# A minibinder against an archease domain: reading the interface

The starting design is a 93-residue helical minibinder, modelled against an archease domain-containing protein from Chloroflexota. The structures here are computed, and so is every verdict on whether a substitution strengthens, weakens or maintains binding; nothing is measured.

Target sequence: MNGYKEVEHTADIALQVWAEDFYTLLRKAAEGLYALMGVKLATASTLQRLFTLPQGSKETILVDFLTELLFLVEEDGLFLSGFCFDASQDAISVRSTGEKILTLSREIKAVTFHNLHVETTDQGFSTTITFDV

Starting binder sequence: NYEERRMKFFKDKRLEHAQYMNDELQELLDEIMEKSDDEEIVEELREKFEILEEKVENLVENKDSVTLEELREYNKKAQDLKDEMKEELEKLQ

Predicted structure:
Amino acid sequence: MNGYKEVEHTADIALQVWAEDFYTLLRKAAEGLYALMGVKLATASTLQRLFTLPQGSKETILVDFLTELLFLVEEDGLFLSGFCFDASQDAISVRSTGEKILTLSREIKAVTFHNLHVETTDQGFSTTITFDV
Amino acid sequence: NYEERRMKFFKDKRLEHAQYMNDELQELLDEIMEKSDDEEIVEELREKFEILEEKVENLVENKDSVTLEELREYNKKAQDLKDEMKEELEKLQ
């Protein structure tokens, strides 16, 4: 089973994410992040976006992935979806579809490492991600 | 330029991670110091932590010149120490 859910957090916003494999966890984390931001897309053409993530722990890969998404929102006004992941020993190549953002309802400054653990479960992976708003 | 802004954005987030990890290691060490009667293991773990604490202080002090590779190196060593501390805490249960 794969999914995400916003959870109540006393100081910041948190997102609970779960999925049957790690790359699906990344996809659900992206969907959840954009949902927290309240993204509305422009009626415009799509483009392809390619970037790389360094190999590392699941936690660092997750944070680097979401940090790239935040950077693209801030710098290019861009929403990504349709992620394809191709791993090598040194890096993970990420190819995606990009669409221009019309509006956001909430700004998110950063993905944090606060109490971040990607846990292995019987059904795959689970984590709770906190964001600085 | 774009790539410079991207690199700074990532470095800032990785520095924040290093500081959070250092805080977590301090908390684990404090718990071990409270629960353990083995002075030799406590001293060994404290010395390892102090090396990493000095590293994170240097990374923050020199943030304009720090590299992503230096931050990754810290993270690996900090994660290794975190694993050692958690194993020690399990023995104390």

The binder lays its helix 1 along a helical face of the target. Binder Y2 rests against target F71, E75 and D76 and hydrogen bonds to D76. Binder F9 covers target T67, L70 and F71, while F10 sits against target T67 and E68. Around these rings, binder R5, R6 and R14 form salt bridges with target E75, E68 and D64, respectively.

Further along, the helix passes a target strand and loop: binder K13 touches target T67 and A110, H17 meets target F113, and Y20 meets target H114. From helix 3, binder R72 leans on target P54.

Each mutant is compared with the working design, meaning the best one so far, which at first is the starting sequence.

## Helix 1 against the target's helical face and loop

The first mutant changes F to S at position 10, and it ranks worse. The original ring lies against target T67 and E68, whereas the serine mutant cannot be placed on the target with confidence, so there are no new contacts to interpret. A likely reason is that serine is far too small to cover the same surface.

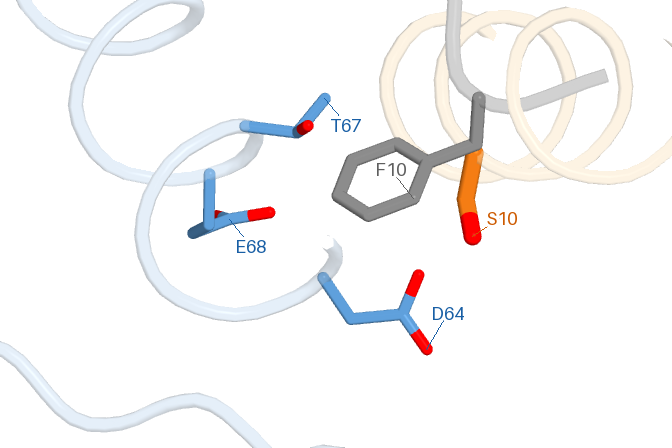
F to S at binder position 10, with the old side chain in gray, the new one in orange, and target D64, T67 and E68 in blue. Here and below, any dashes link polar atoms that lie close in one sampled model; a bond that most other predictions lack is treated as absent in the text.

Changing H to K at position 17 gives a mutant predicted to bind more weakly. Histidine touches target F113; lysine keeps that contact and also reaches target T60. Elsewhere, binder Y20 picks up target F113 and binder K13 loses target A110. These contacts don't clearly explain the decline, though a long, flexible, charged side chain may be a poor match for this spot. Histidine stays.

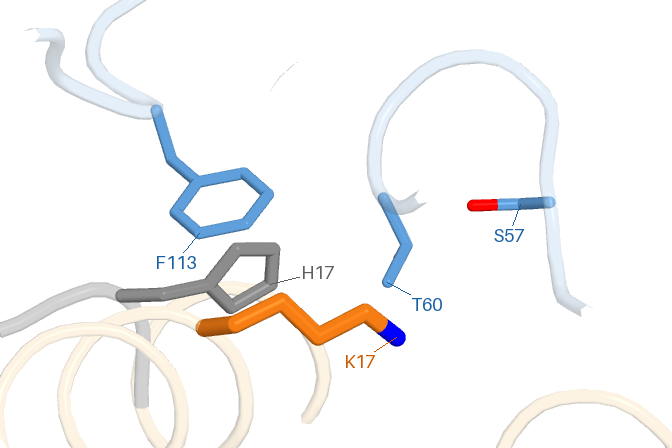
H to K at binder position 17, shown with target S57, T60 and F113.

With F to V at position 10, predicted affinity is lower. As with serine, the model finds no dependable placement for the binder. Valine is hydrophobic, so greasiness alone seems insufficient here. Its short, branched side chain probably cannot span target T67 and E68 as the ring does, and it is also less comfortable in a helix.

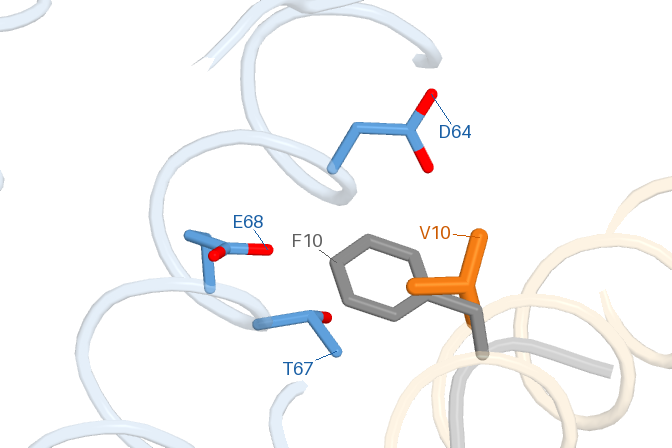
F to V at binder position 10, beside target D64, T67 and E68.

F to E at position 10 ranks worse too, and again the binding geometry is uncertain. Glutamate would bring a negative charge close to target D64 and E68, which could add repulsion. What all three replacements share, however, is the loss of a broad, flat side chain, and that is the simplest inference. The working design keeps F10.

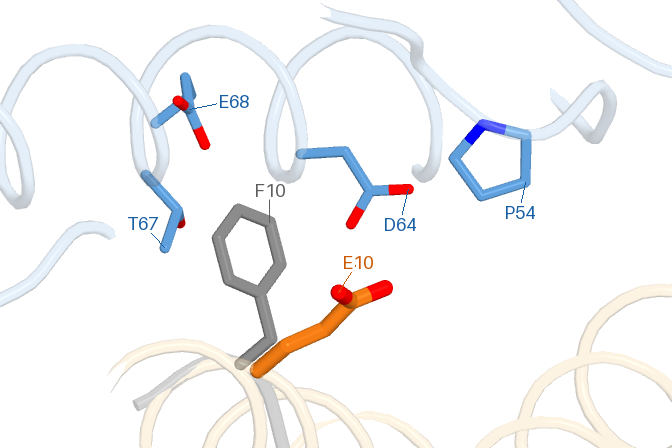
F to E at binder position 10, with target P54, D64, T67 and E68.

Swapping R to Q at position 14 leaves predicted affinity about the same. The salt bridge to target D64 becomes a neutral hydrogen bond to the same residue. Meanwhile binder R72 forms its own salt bridge with target D64, and binder K82 hydrogen bonds to the backbone of target L116. The acid still has partners, which may be why the charge at position 14 can be spared. With no gain, the substitution is not kept.

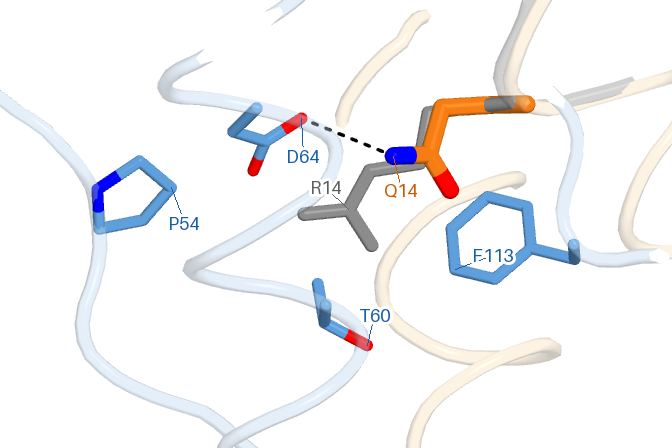
R to Q at binder position 14, among target P54, T60, D64 and F113.

The mutant with Y to S at position 2 is predicted to bind more weakly. Tyrosine does two jobs, resting against target F71, E75 and D76 while hydrogen bonding to D76. With serine, the modelled complex is too uncertain to read. Serine also has a hydroxyl, but presumably lacks the reach and the surface to stand in, so Y2 remains.

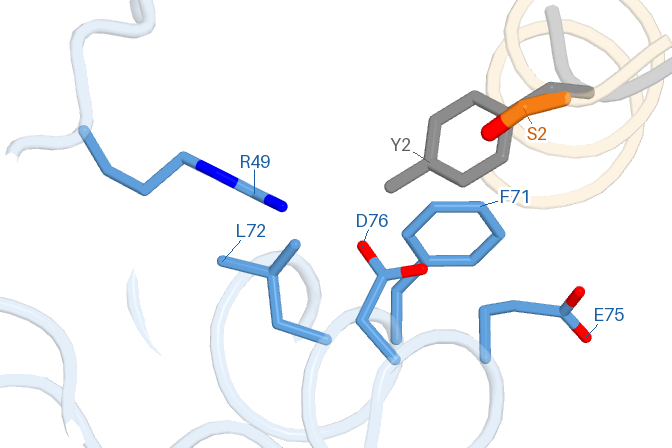
Y to S at binder position 2, shown with target R49, F71, L72, E75 and D76.

## Helix 3 and the neighbouring face of helix 1

On helix 3, N to V at position 75 ranks about level with the working design. Asparagine only grazes target T60, while valine settles against target F113, and binder R72 gains a salt bridge to target D64. A small hydrophobic group beside a phenyl ring is reasonable chemistry, but the new contacts bring no clear predicted benefit. Asparagine is retained.

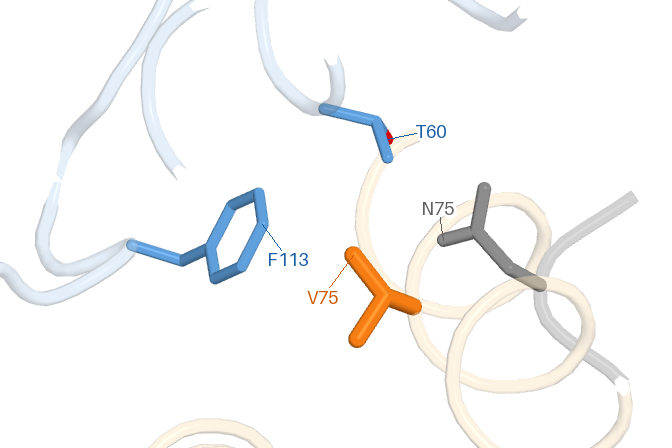
N to V at binder position 75, next to target T60 and F113.

For K to R at position 86, predicted affinity is higher. Lysine makes only glancing contact with target H117, whereas arginine lies against it, as a flat guanidinium group can against a ring. The surroundings change too: binder R14 and N75 both come into contact with target F113, and binder H17 hydrogen bonds to that residue's backbone. The benefit may therefore come from a closer fit along the whole loop. This mutant becomes the working design.

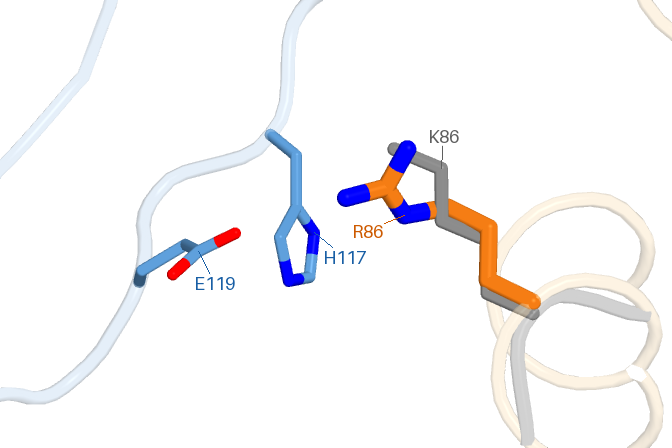
K to R at binder position 86, with the old binder laid onto the new pose and target H117 and E119 drawn.

Back on helix 1, F to Y at position 9 is predicted to bind about as tightly. In the working design, the phenylalanine touches target T67, L70, F71 and E74; tyrosine holds on to just T67 and F71. Among other small rearrangements, the backbone hydrogen bond from binder H17 moves from target F113 to V111, and binder N75 gains one to target T60. The site seems to tolerate a hydroxyl on the ring without rewarding it, so F9 stays.

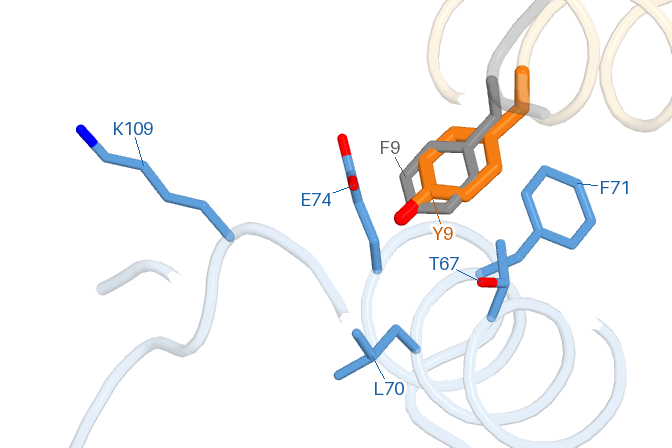
F to Y at binder position 9, with target T67, L70, F71, E74 and K109.

R to H at position 72 ranks worse. Arginine here lies against target P54 and forms a salt bridge with target D64, but the shorter, mostly neutral histidine scarcely reaches either. Binder R14 also loses target F113, and binder Q79 loses target E59. Length and positive charge plausibly both help at this site, although this substitution cannot separate them. R72 is kept.

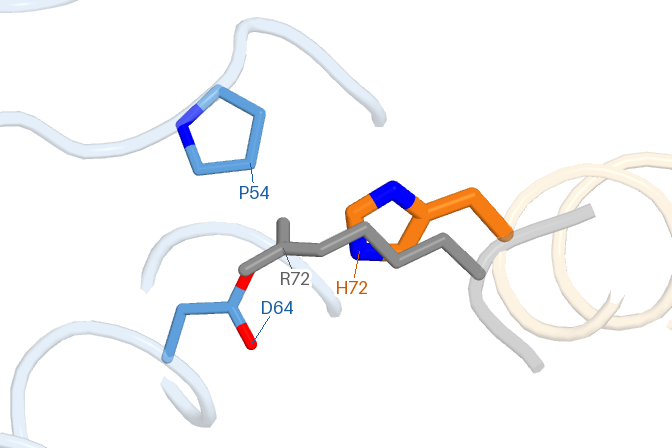
R to H at binder position 72, near target P54 and D64.

The mutant carrying D to L at position 83 is predicted to bind more tightly. Aspartate sits close to target E59, putting two negative charges together, while leucine makes no lasting contact with the target. The gain probably comes from relieving that repulsion, and leucine's greater preference for helices may contribute. It comes despite binder H17 losing its hydrogen bond to the backbone of target F113 and binder Q79 leaving target E59. The working design now carries L83 along with R86.

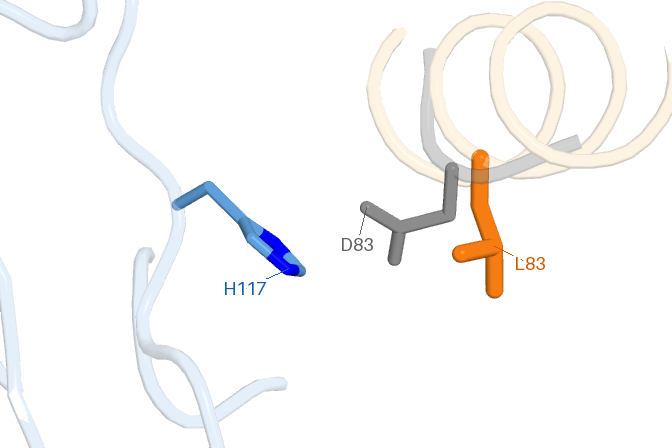
D to L at binder position 83, shown with target H117.

## Along the length of helix 1

With F to M at position 9, predicted affinity is much lower. Methionine still touches target T67 and F71 but loses L70, and the binder shifts on the target. Binder F10 leaves target T67 and meets L53, R5 loses its close fit against target E75, and K13 trades a backbone hydrogen bond at target K109 for one at V111. Binder R6 also finds the backbone of target T52.

Since tyrosine lost target L70 without a predicted penalty, that contact alone is an unlikely explanation. More probably, a rigid aromatic ring holds the helix in register in a way that flexible methionine cannot. The substitution is dropped.

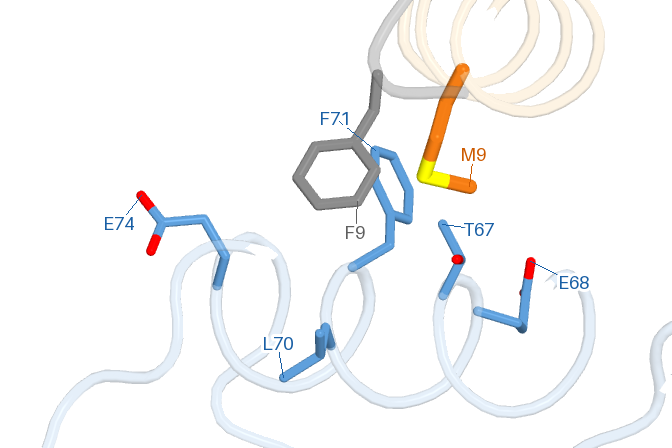
F to M at binder position 9, with target T67, E68, L70, F71 and E74.

Y to S at position 2, now made on the design with L83 and R86, ranks far worse. Tyrosine in this background hydrogen bonds to target R49 and D76 and rests against target F71, E75 and D76. Serine keeps no consistent contact with any of them. The substitutions on helix 3 evidently do not make up for losing this anchor, and tyrosine stays.

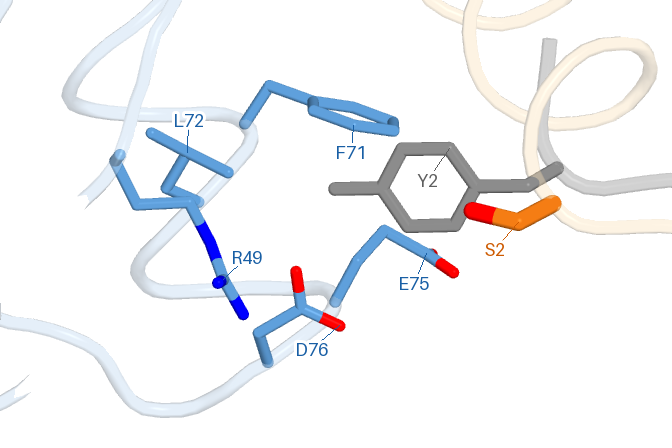
Y to S at binder position 2 in the updated design, with target R49, F71, L72, E75 and D76.

Changing E to L at position 24 gives a mutant predicted to bind much more weakly. Glutamate hydrogen bonds to the backbone of target N115, which a leucine side chain cannot do, and the leucine finds no stable contact instead. Binder Y20 gains a contact with target H114, but that does not compensate. The polar link may help secure the helix against the loop, though the drop is large for such a modest change in contacts. E24 is retained.

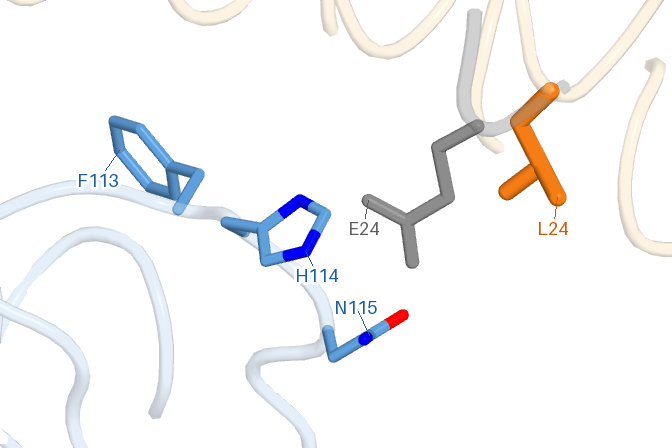
E to L at binder position 24, beside target F113, H114 and N115.

H to N at position 17 ranks better. Histidine in the working design touches target T112 and F113 and hydrogen bonds to the backbone of V111. Asparagine keeps all of this and adds a hydrogen bond to the backbone of target F113. Its compact amide can both donate and accept, which likely suits exposed backbone better than histidine's ring or lysine's long charged chain. Binder F10 loses contact with target D64, and binder R72 loses its salt bridge there, so that bridge appears dispensable. N17 joins the working design.

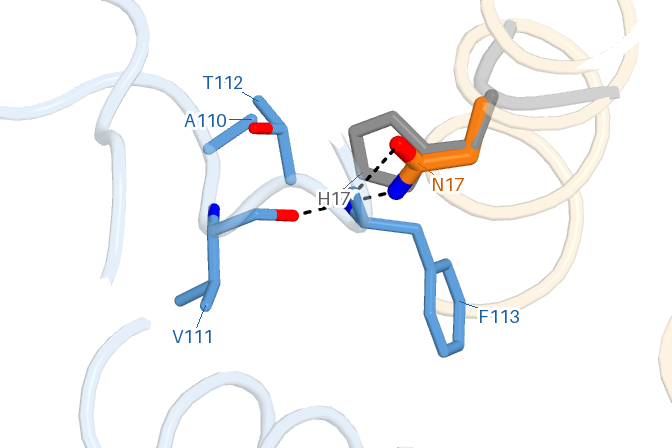
H to N at binder position 17, along target A110, V111, T112 and F113.

For I to L at position 32, predicted affinity is essentially unchanged. Neither side chain engages the target, and exchanging one hydrophobic isomer for another away from the interface would be expected to matter little. Isoleucine is kept.

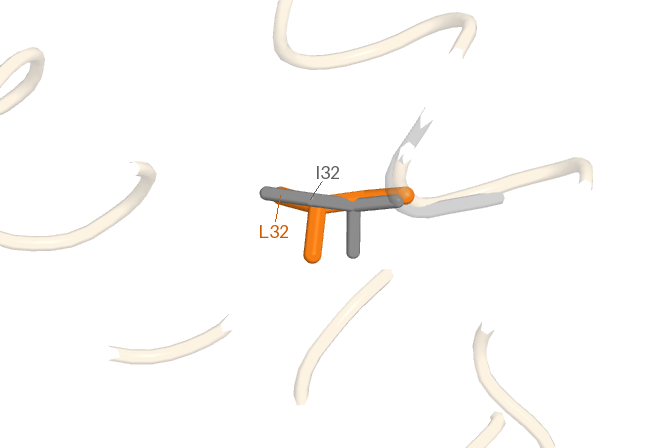
I to L at binder position 32, where no target residue is close enough to be drawn.

L to A at position 25 ranks about the same. Neither residue has a regular partner on the target, although contacts elsewhere shuffle. Binder F9 reaches target E74, R72 regains its salt bridge to target D64, and N75 loses its hydrogen bond to target T60. Binder Q79 exchanges contact with target F113 for a hydrogen bond to the backbone of L116. These shifts seem to cancel or matter little, and leucine stays.

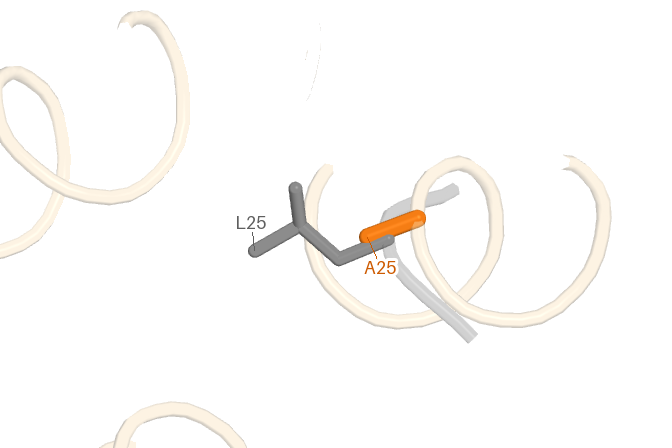
L to A at binder position 25, with no target residue near enough to be shown.

## The interface as a whole

The best design carries K to R at position 86, D to L at position 83 and H to N at position 17. It ranks far better than the starting design, and its interface is predicted with confidence.

Final binder sequence: NYEERRMKFFKDKRLENAQYMNDELQELLDEIMEKSDDEEIVEELREKFEILEEKVENLVENKDSVTLEELREYNKKAQDLKLEMREELEKLQ

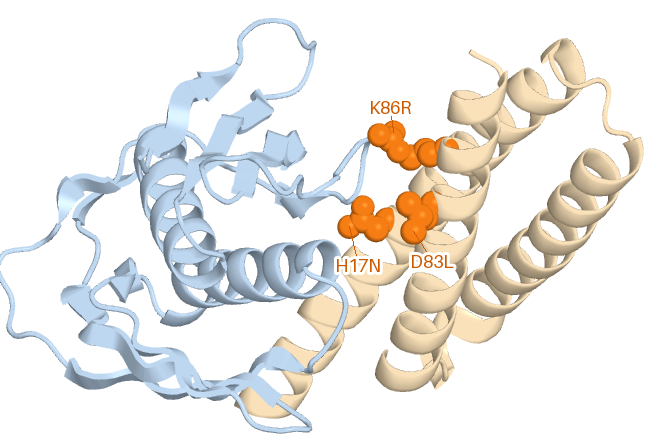
The whole final complex, with the target in pale blue, the binder in pale orange, and the side chains that differ from the start as orange spheres.

On the target's helical face, the predictions favor aromatic anchors: tyrosine at binder position 2, phenylalanine or tyrosine at 9, and phenylalanine at 10. Binder R5, R6 and R14 pair with the surrounding target acids, though R5 and R6 are untested and glutamine serves about as well at 14. At position 72, arginine is preferred to histidine beside target P54.

Along the target's strand and loop, they favor a compact amide at binder position 17 to hydrogen bond with the backbone of target V111 and F113. In the final model, binder R14, N17, M21, N75 and Q79 all gather around target F113. Glutamate at 24 and arginine at 86 are also favored, although neither is among that model's steady contacts, so their roles are less certain.

What the predictions disfavor is replacing the aromatic anchors with small or flexible side chains, putting lysine at 17 or leucine at 24, and leaving an acid at binder position 83, close to target E59.